The target was holo-[acyl-carrier-protein] synthase.

Target sequence: MIYGIGLDITELKRIASMAGRQKRFAERILTRSELDQYYELSEKRKNEFLAGRFAAKEAFSKAFGTGIGRQLSFQDIEIRKDQNGKPYIICTKLSQAAVHVSITHTKEYAAAQVVIERLSS

Starting nanobody (VHH), numbered sequentially along the chain: EVQLVESGGGVVQPGGSLRLSCAASGFTFSEHNMYWYRQAAGIERELIASIYDGGAASYVDSVKGRFTISRDNSENTMYLQMNSLRAEDTGLYYCATILVVNRINELVWGQGTLVTVSS

The two are predicted to dock like this:
């Protein structure tokens, strides 16, 4: 049963601006595992990665139903890739729930969609 | 079969220290984030410390500076060093992880180890 759906679109320039103004911006959005990947990328790839993860976590928060706040933080949500490079989500606030995520980029935008399916029992 | 087994709980005086251990098996320990939760009587379990697969840690405010989470991937074991213990730290302490198979998040728990802080 679909529990929730979320969609987010984020401008890459806005993410780059926020990361430049706030030196801990990436640290607030990314888990430590994600940060380790982030720091190994070129500056262009860093911004795409951060924007994609930001969009994915915002979309997740909308599908979850609370938005980012006291009930759900960016640090509760981690995006990883399987052996085929397909993204999946780990979240400390879910159990027995399937989470589907798709992330895409253009030159100007990152977008993500999340669907949460709650399993019976 | 996935198993998480906590140990190291006991009775300790306020201001004392304990070290909890969580032995893990049945999954690739080094690739998984690990968590400590605690449950006081009559209260829901609360997450108190996390350790990511890369070794970074995070804590809730009530334990920052007093508790240290660590992991030894060669022994498939996570630890919680608890210092400056207070009566409010009394509770059942659980080791946990999240497994993801076919996009399904499953939170897995151990049986818990009891910590009692009393004079």
């Amino acid at each position: 049963m679909i529990y929730g759906i979320g969609l987010d679109i984020t401008e890459l320039k806005r993410i780059a601006s926020m990361a430049g103004r706030q030196k801990r911006f990436a640290e607030r959005i990314l888990t430590r595992s994600e940060l380790d990947q982030y720091y190994e990328l070129s500056e262009k790839r860093k911004n795409e990665f951060l924007a994609g993860r930001f969009a994915a976590k915002e979309a997740f928060s909308k599908a979850f139903g609370t938005g980012i706040g006291r009930q759900l933080s960016f640090q509760d949500i981690e995006i990883r890739k399987d052996q085929n490079g397909k993204p999946y989500i780990i979240c400390t606030k879910l159990s027995q729930a399937a989470v589907h995520v798709s992330i895409t980029h253009t030159k100007e935008y990152a977008a993500a969609q999340v669907v949460i399916e709650r399993l019976s029992s | 079969e996935v198993q998480l087994v906590e140990s190291g709980g006991g009775v300790v005086q306020p201001g004392g220290s304990l070290r909890l251990s969580c032995a893990a098996s049945g999954f690739t320990f080094s690739e998984h984030n690990m968590y400590w939760y605690r449950q006081a009587a009559g209260i829901e379990r609360e997450l108190i410390a996390s350790i990511y697969d890369g070794g970074a840690a995070s804590y809730v405010d009530s334990v920052k500076g007093r508790f240290t989470i660590s992991r030894d991937n060669s022994e498939n074991t996570m630890y919680l060093q608890m210092n400056s213990l207070r009566a409010e730290d009394t509770g059942l302490y659980y080791c946990a992880t999240i497994l993801v198979v076919n996009r399904i998040n499953e939170l897995v728990w151990g049986q818990g180890t009891l910590v009692t802080v009393s004079s």

All structures and binding outcomes described here were computed, and none was measured in an assay.

## Variant 1: G54R

The binder's G54, in CDR2, had no stable contact with the target. Replacing it with arginine left predicted affinity about the same, so the starting design remained the parent sequence. R54 only brushed target D36, Q37 and E40, probably too loosely to benefit from their negative charge.

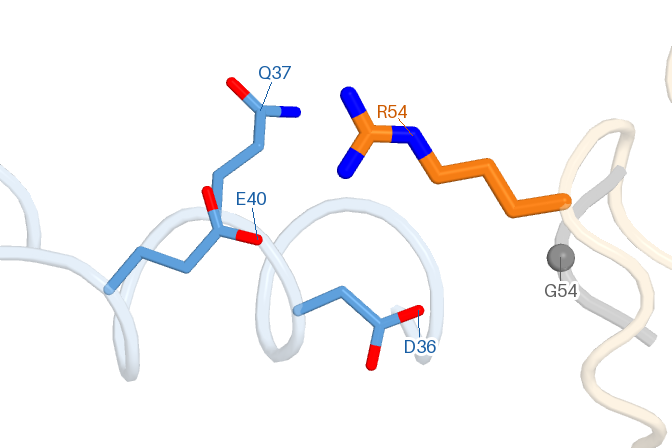
G54R near target D36, Q37 and E40, with the old side chain in gray, the new one in orange and target residues in blue. Only one of the repeated predictions is pictured each time, with dashes for its possible hydrogen bonds; a bond that most other predictions lack is treated as absent in the text.

## Variant 2: V100I

In CDR3, the binder's V100 rested against Y88 on a target strand. Isoleucine brought a large predicted loss and was dropped. I100 still met Y88, so the contacts alone did not explain the loss, though there may have been no room for an extra carbon.

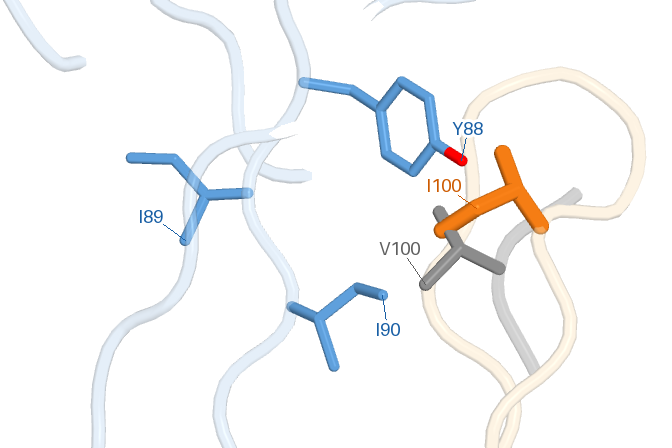
V100I beside target Y88, I89 and I90.

## Variant 3: R103Y

The binder's R103, in CDR3, formed a salt bridge with target D82 but sat near the positive charge of target K86. It also lay against target K86, Y88 and H100, and shared a backbone hydrogen bond with target V99. With tyrosine, computed binding went up, and R103Y entered the parent sequence.

Y103 kept the packing and the backbone bond while hydrogen bonding to both D82 and K86. A neutral ring with a hydroxyl likely suited this mixed-charge patch because it avoided repelling the lysine.

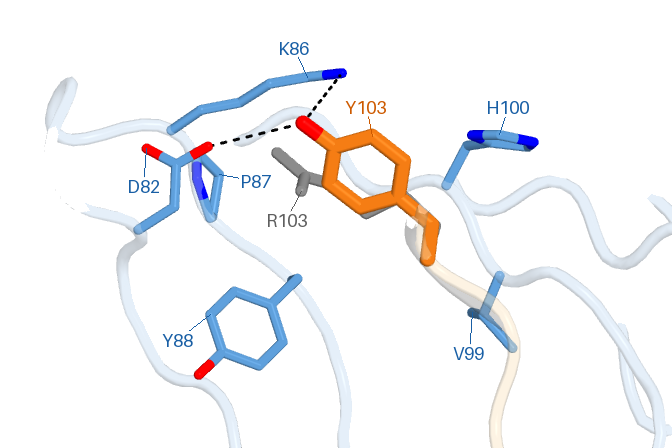
R103Y among target D82, K86, Y88, V99 and H100.

## Variant 4: Y52L

Y52 in the binder's CDR2 lay across target T31, R32, S33 and E78. The leucine variant was far less likely to bind, by the model, and tyrosine stayed. L52 touched only R32. Lost contact need not have been the cause, since a branched side chain might also have fitted awkwardly where the flat ring had been.

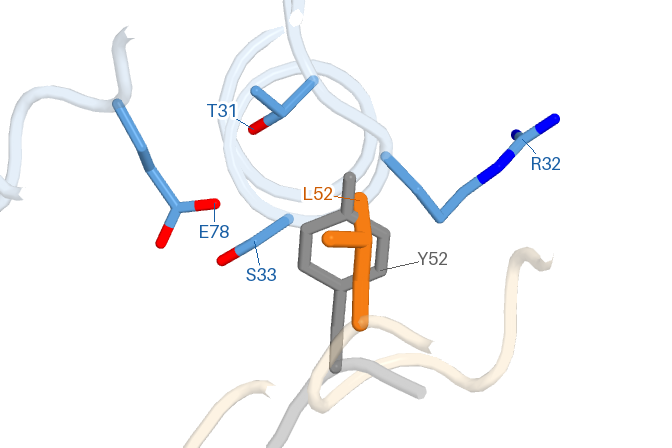
Y52L with target T31, R32, S33 and E78.

## Variant 5: V100T

This mutation put threonine in place of the binder's V100, against target Y88. It was predicted to be harmless but offered no gain, and was not kept. T100 preserved the contact. Threonine is close to valine in shape, so the contrast with isoleucine suggested that size mattered more here than hydrophobicity.

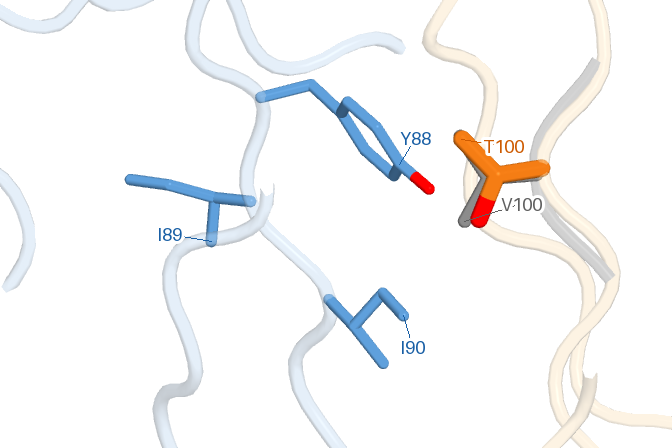
V100T next to target Y88, I89 and I90.

## Variant 6: I98V

I98, in the binder's CDR3, sat against target I90 and T92, where a strand runs into a loop. Trimming it to valine gave a predicted gain, and the mutation was carried forward. V98 retained both contacts, and the binder's V100 now reached target I90 as well. The smaller side chain may have let CDR3 settle closer to the strand.

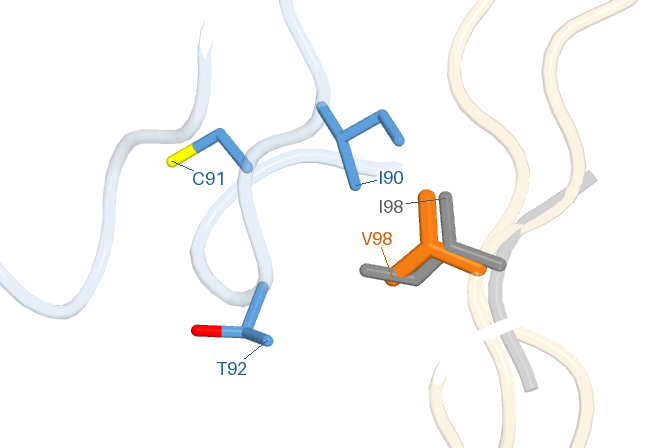
I98V beside target I90, C91 and T92.

## Variant 7: N33Y

The binder's N33, in CDR1, hydrogen bonded to target E78 and R80. Predicted affinity was much lower with tyrosine, so asparagine was retained. Y33 bonded only to E78. Binder Y52 also lost its contact with target T31, and binder D53 its hydrogen bond to target S33. The bulky ring probably disturbed a compact polar network and neighboring CDR2.

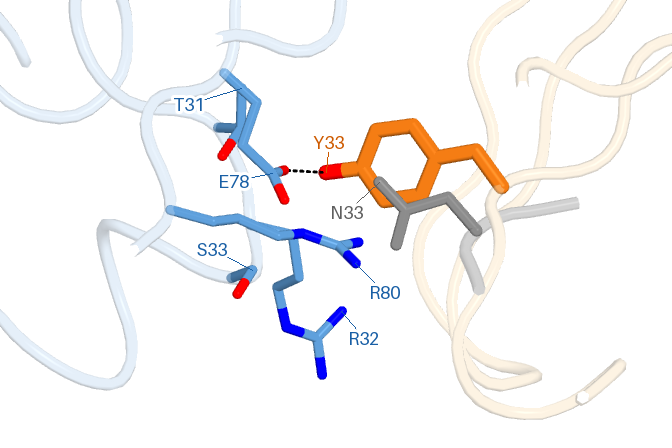
N33Y with target T31, R32, S33, E78 and R80.

## Variant 8: I104A

I104 in the binder's CDR3 nestled among target Q96, A98 and L119. Computed binding went down with alanine, and the variant was set aside. A104 reached only A98, while binder D53 lost its bond to target S33 and binder V100 its contact with target I90. A lone methyl group was likely too small to cover this patch.

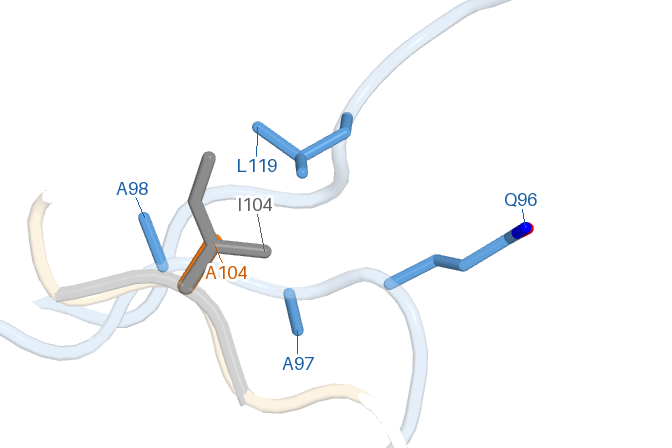
I104A near target Q96, A97, A98 and L119.

## Variant 9: N105Q

The side chain of binder N105, in CDR3, hydrogen bonded to the backbone of target I89 and C91, while its own backbone paired with that of target Q96 and A97. Glutamine was predicted to be harmful and was not adopted.

Q105 made the same bonds, but binder D53, V100 and I104 lost contacts with target S33, I90 and Q96, respectively. Fitting a longer side chain to the same partners may have shifted the binder.

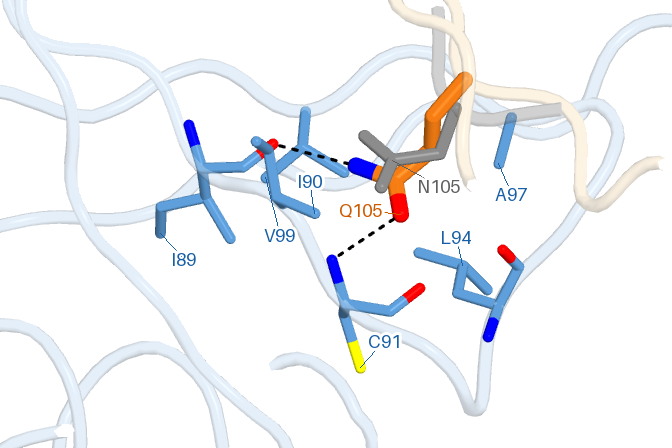
N105Q among target I89, C91, L94 and A97.

## Variant 10: I104V

Here valine replaced the binder's I104, which touched target Q96, A98 and L119. Predicted affinity hardly moved, and the parent sequence kept isoleucine. V104 held all three contacts and added target A97, although binder V100 slipped off target I90. Unlike alanine, a small branched side chain seemed sufficient.

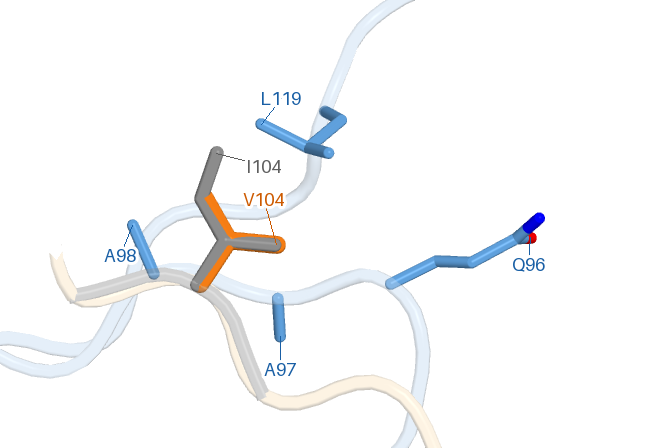
I104V with target Q96, A97, A98 and L119.

## Variant 11: D53Q

In CDR2, the binder's D53 made a salt bridge with target R80 and a hydrogen bond with target S33. The glutamine variant was about as likely to bind, by the model, and was not carried forward. Q53 hydrogen bonded to R80 and lay against it, which perhaps compensated for the interactions given up.

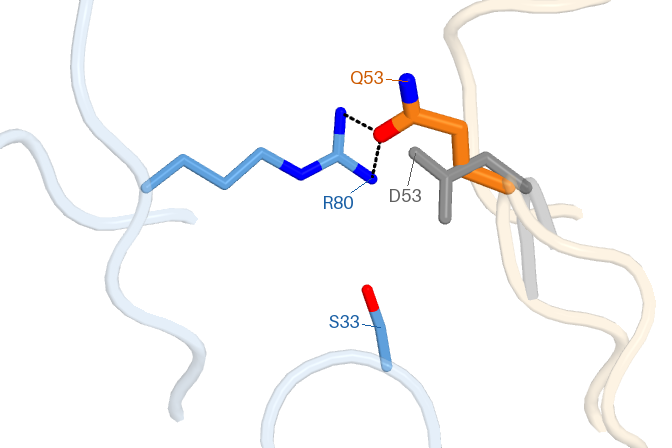
D53Q beside target S33 and R80.

## Variant 12: Y52A

In the current parent sequence, binder Y52 leaned on target T31 and R32. Cutting it back to alanine left computed binding roughly unchanged, and tyrosine stayed in place.

A52 made no lasting target contact, and binder D53 lost its bond to target S33. The ring therefore appeared dispensable, and the earlier loss with leucine more plausibly reflected a poor fit than missing contacts.

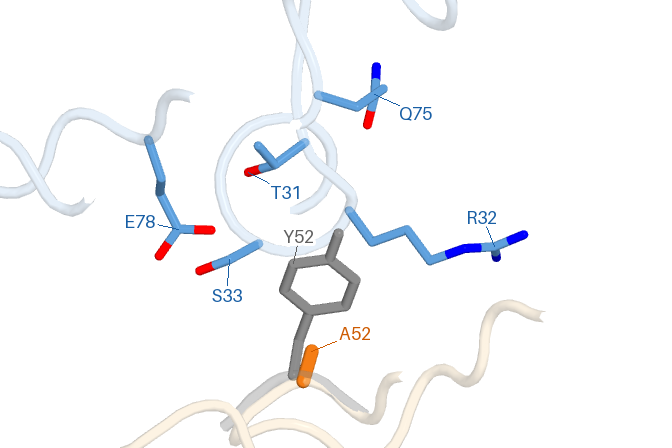
Y52A near target T31, R32, S33, Q75 and E78.

## Variant 13: E106N

The binder's E106, in CDR3, only grazed target S95 and Q96. Asparagine produced neither a predicted gain nor a loss, so the parent sequence stood. N106 skimmed the same two residues, suggesting that the charge here contributed little.

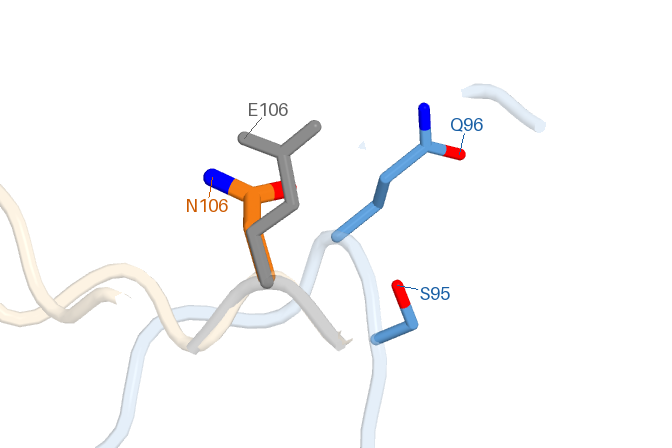
E106N next to target S95 and Q96.

## Variant 14: S58T

S58, in the binder's CDR2, had no persistent contact with the target. Predicted affinity was higher with threonine, and S58T joined the parent sequence. T58 had no such contact either, so the interface offered no explanation. An indirect effect was possible, since threonine tends to favor strand conformations.

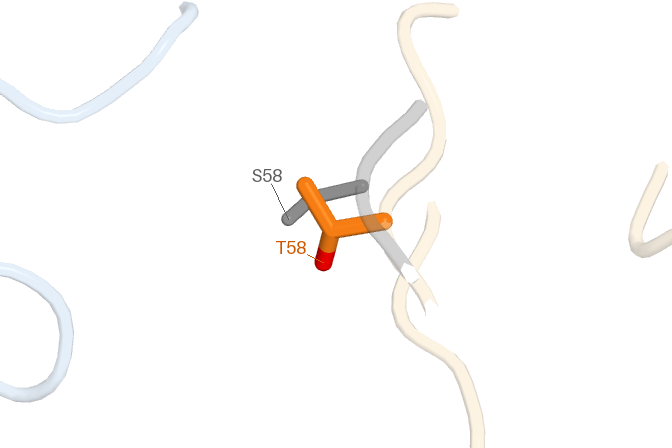
S58T, with no target residue close enough to be drawn.

## Variant 15: V98F

Phenylalanine replaced the binder's V98, which lay against target I90 and T92. Computed binding went down sharply, and valine was retained. F98 touched T92 but not I90, while binder Y103 lost its hydrogen bond to target D82 and gained contact with target H100. The ring was probably too large for the site and displaced CDR3.

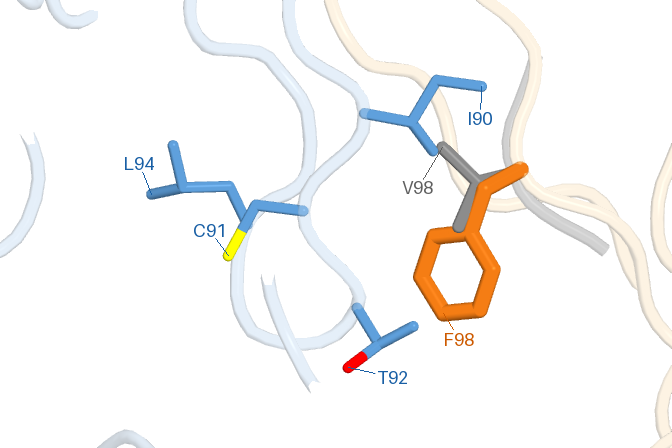
V98F among target I90, C91, T92 and L94.

## Variant 16: V98M

This mutation swapped binder V98, still against target I90 and T92, for methionine. The result was a predicted loss, milder than with phenylalanine, and the variant was dropped. M98 kept both contacts, and binder Y103 picked up target H100. Flexibility may have made methionine easier to accommodate than a ring, but the site seemed to prefer compact valine.

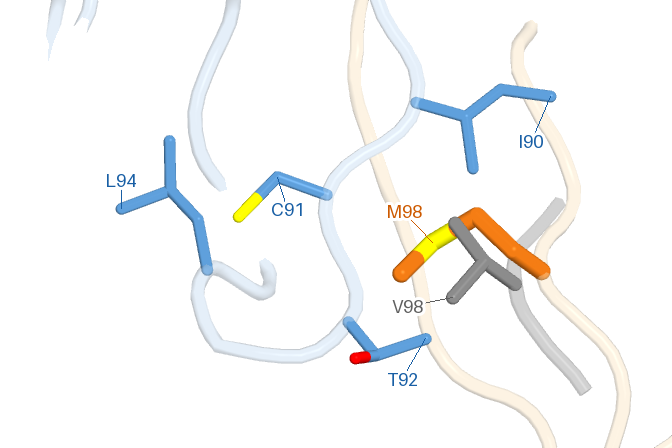
V98M beside target I90, C91, T92 and L94.

## The best design and what the predictions favor

The best design carried S58T + I98V + R103Y. Its predicted affinity was far higher than that of the starting nanobody, and its interface was modelled with confidence.

Final sequence: EVQLVESGGGVVQPGGSLRLSCAASGFTFSEHNMYWYRQAAGIERELIASIYDGGAATYVDSVKGRFTISRDNSENTMYLQMNSLRAEDTGLYYCATVLVVNYINELVWGQGTLVTVSS

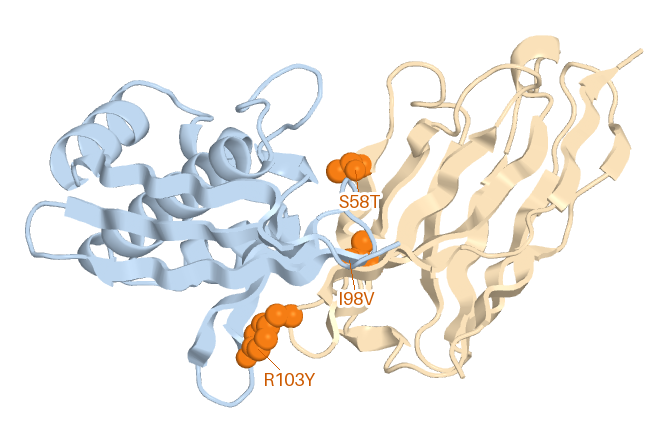
The whole final complex, with the target in pale blue, the binder in pale orange and the side chains of S58T + I98V + R103Y as orange spheres.

Much of the modelled interface ran through the binder's CDR3. The predictions favored a compact valine at 98 against target I90 and T92, and a valine-sized residue at 100 against target Y88. At binder position 103, they preferred neutral tyrosine to arginine beside target D82 and K86. Binder position 104 was best served by isoleucine or valine over target A98 and L119, and 105 by a short asparagine bonding to the target backbone.

Outside CDR3, the predictions favored keeping binder N33 for its hydrogen bonds to target E78 and R80, and threonine at binder position 58, for no evident reason. Binder positions 53, 54 and 106 each tolerated the one substitution tried.

By the model, the main thing to avoid in the binder was extra bulk or length at 33, 98, 100 and 105, where even one added carbon could be costly. Alanine at 104 was also disfavored, as was leucine at 52, a position that accepted either tyrosine or alanine.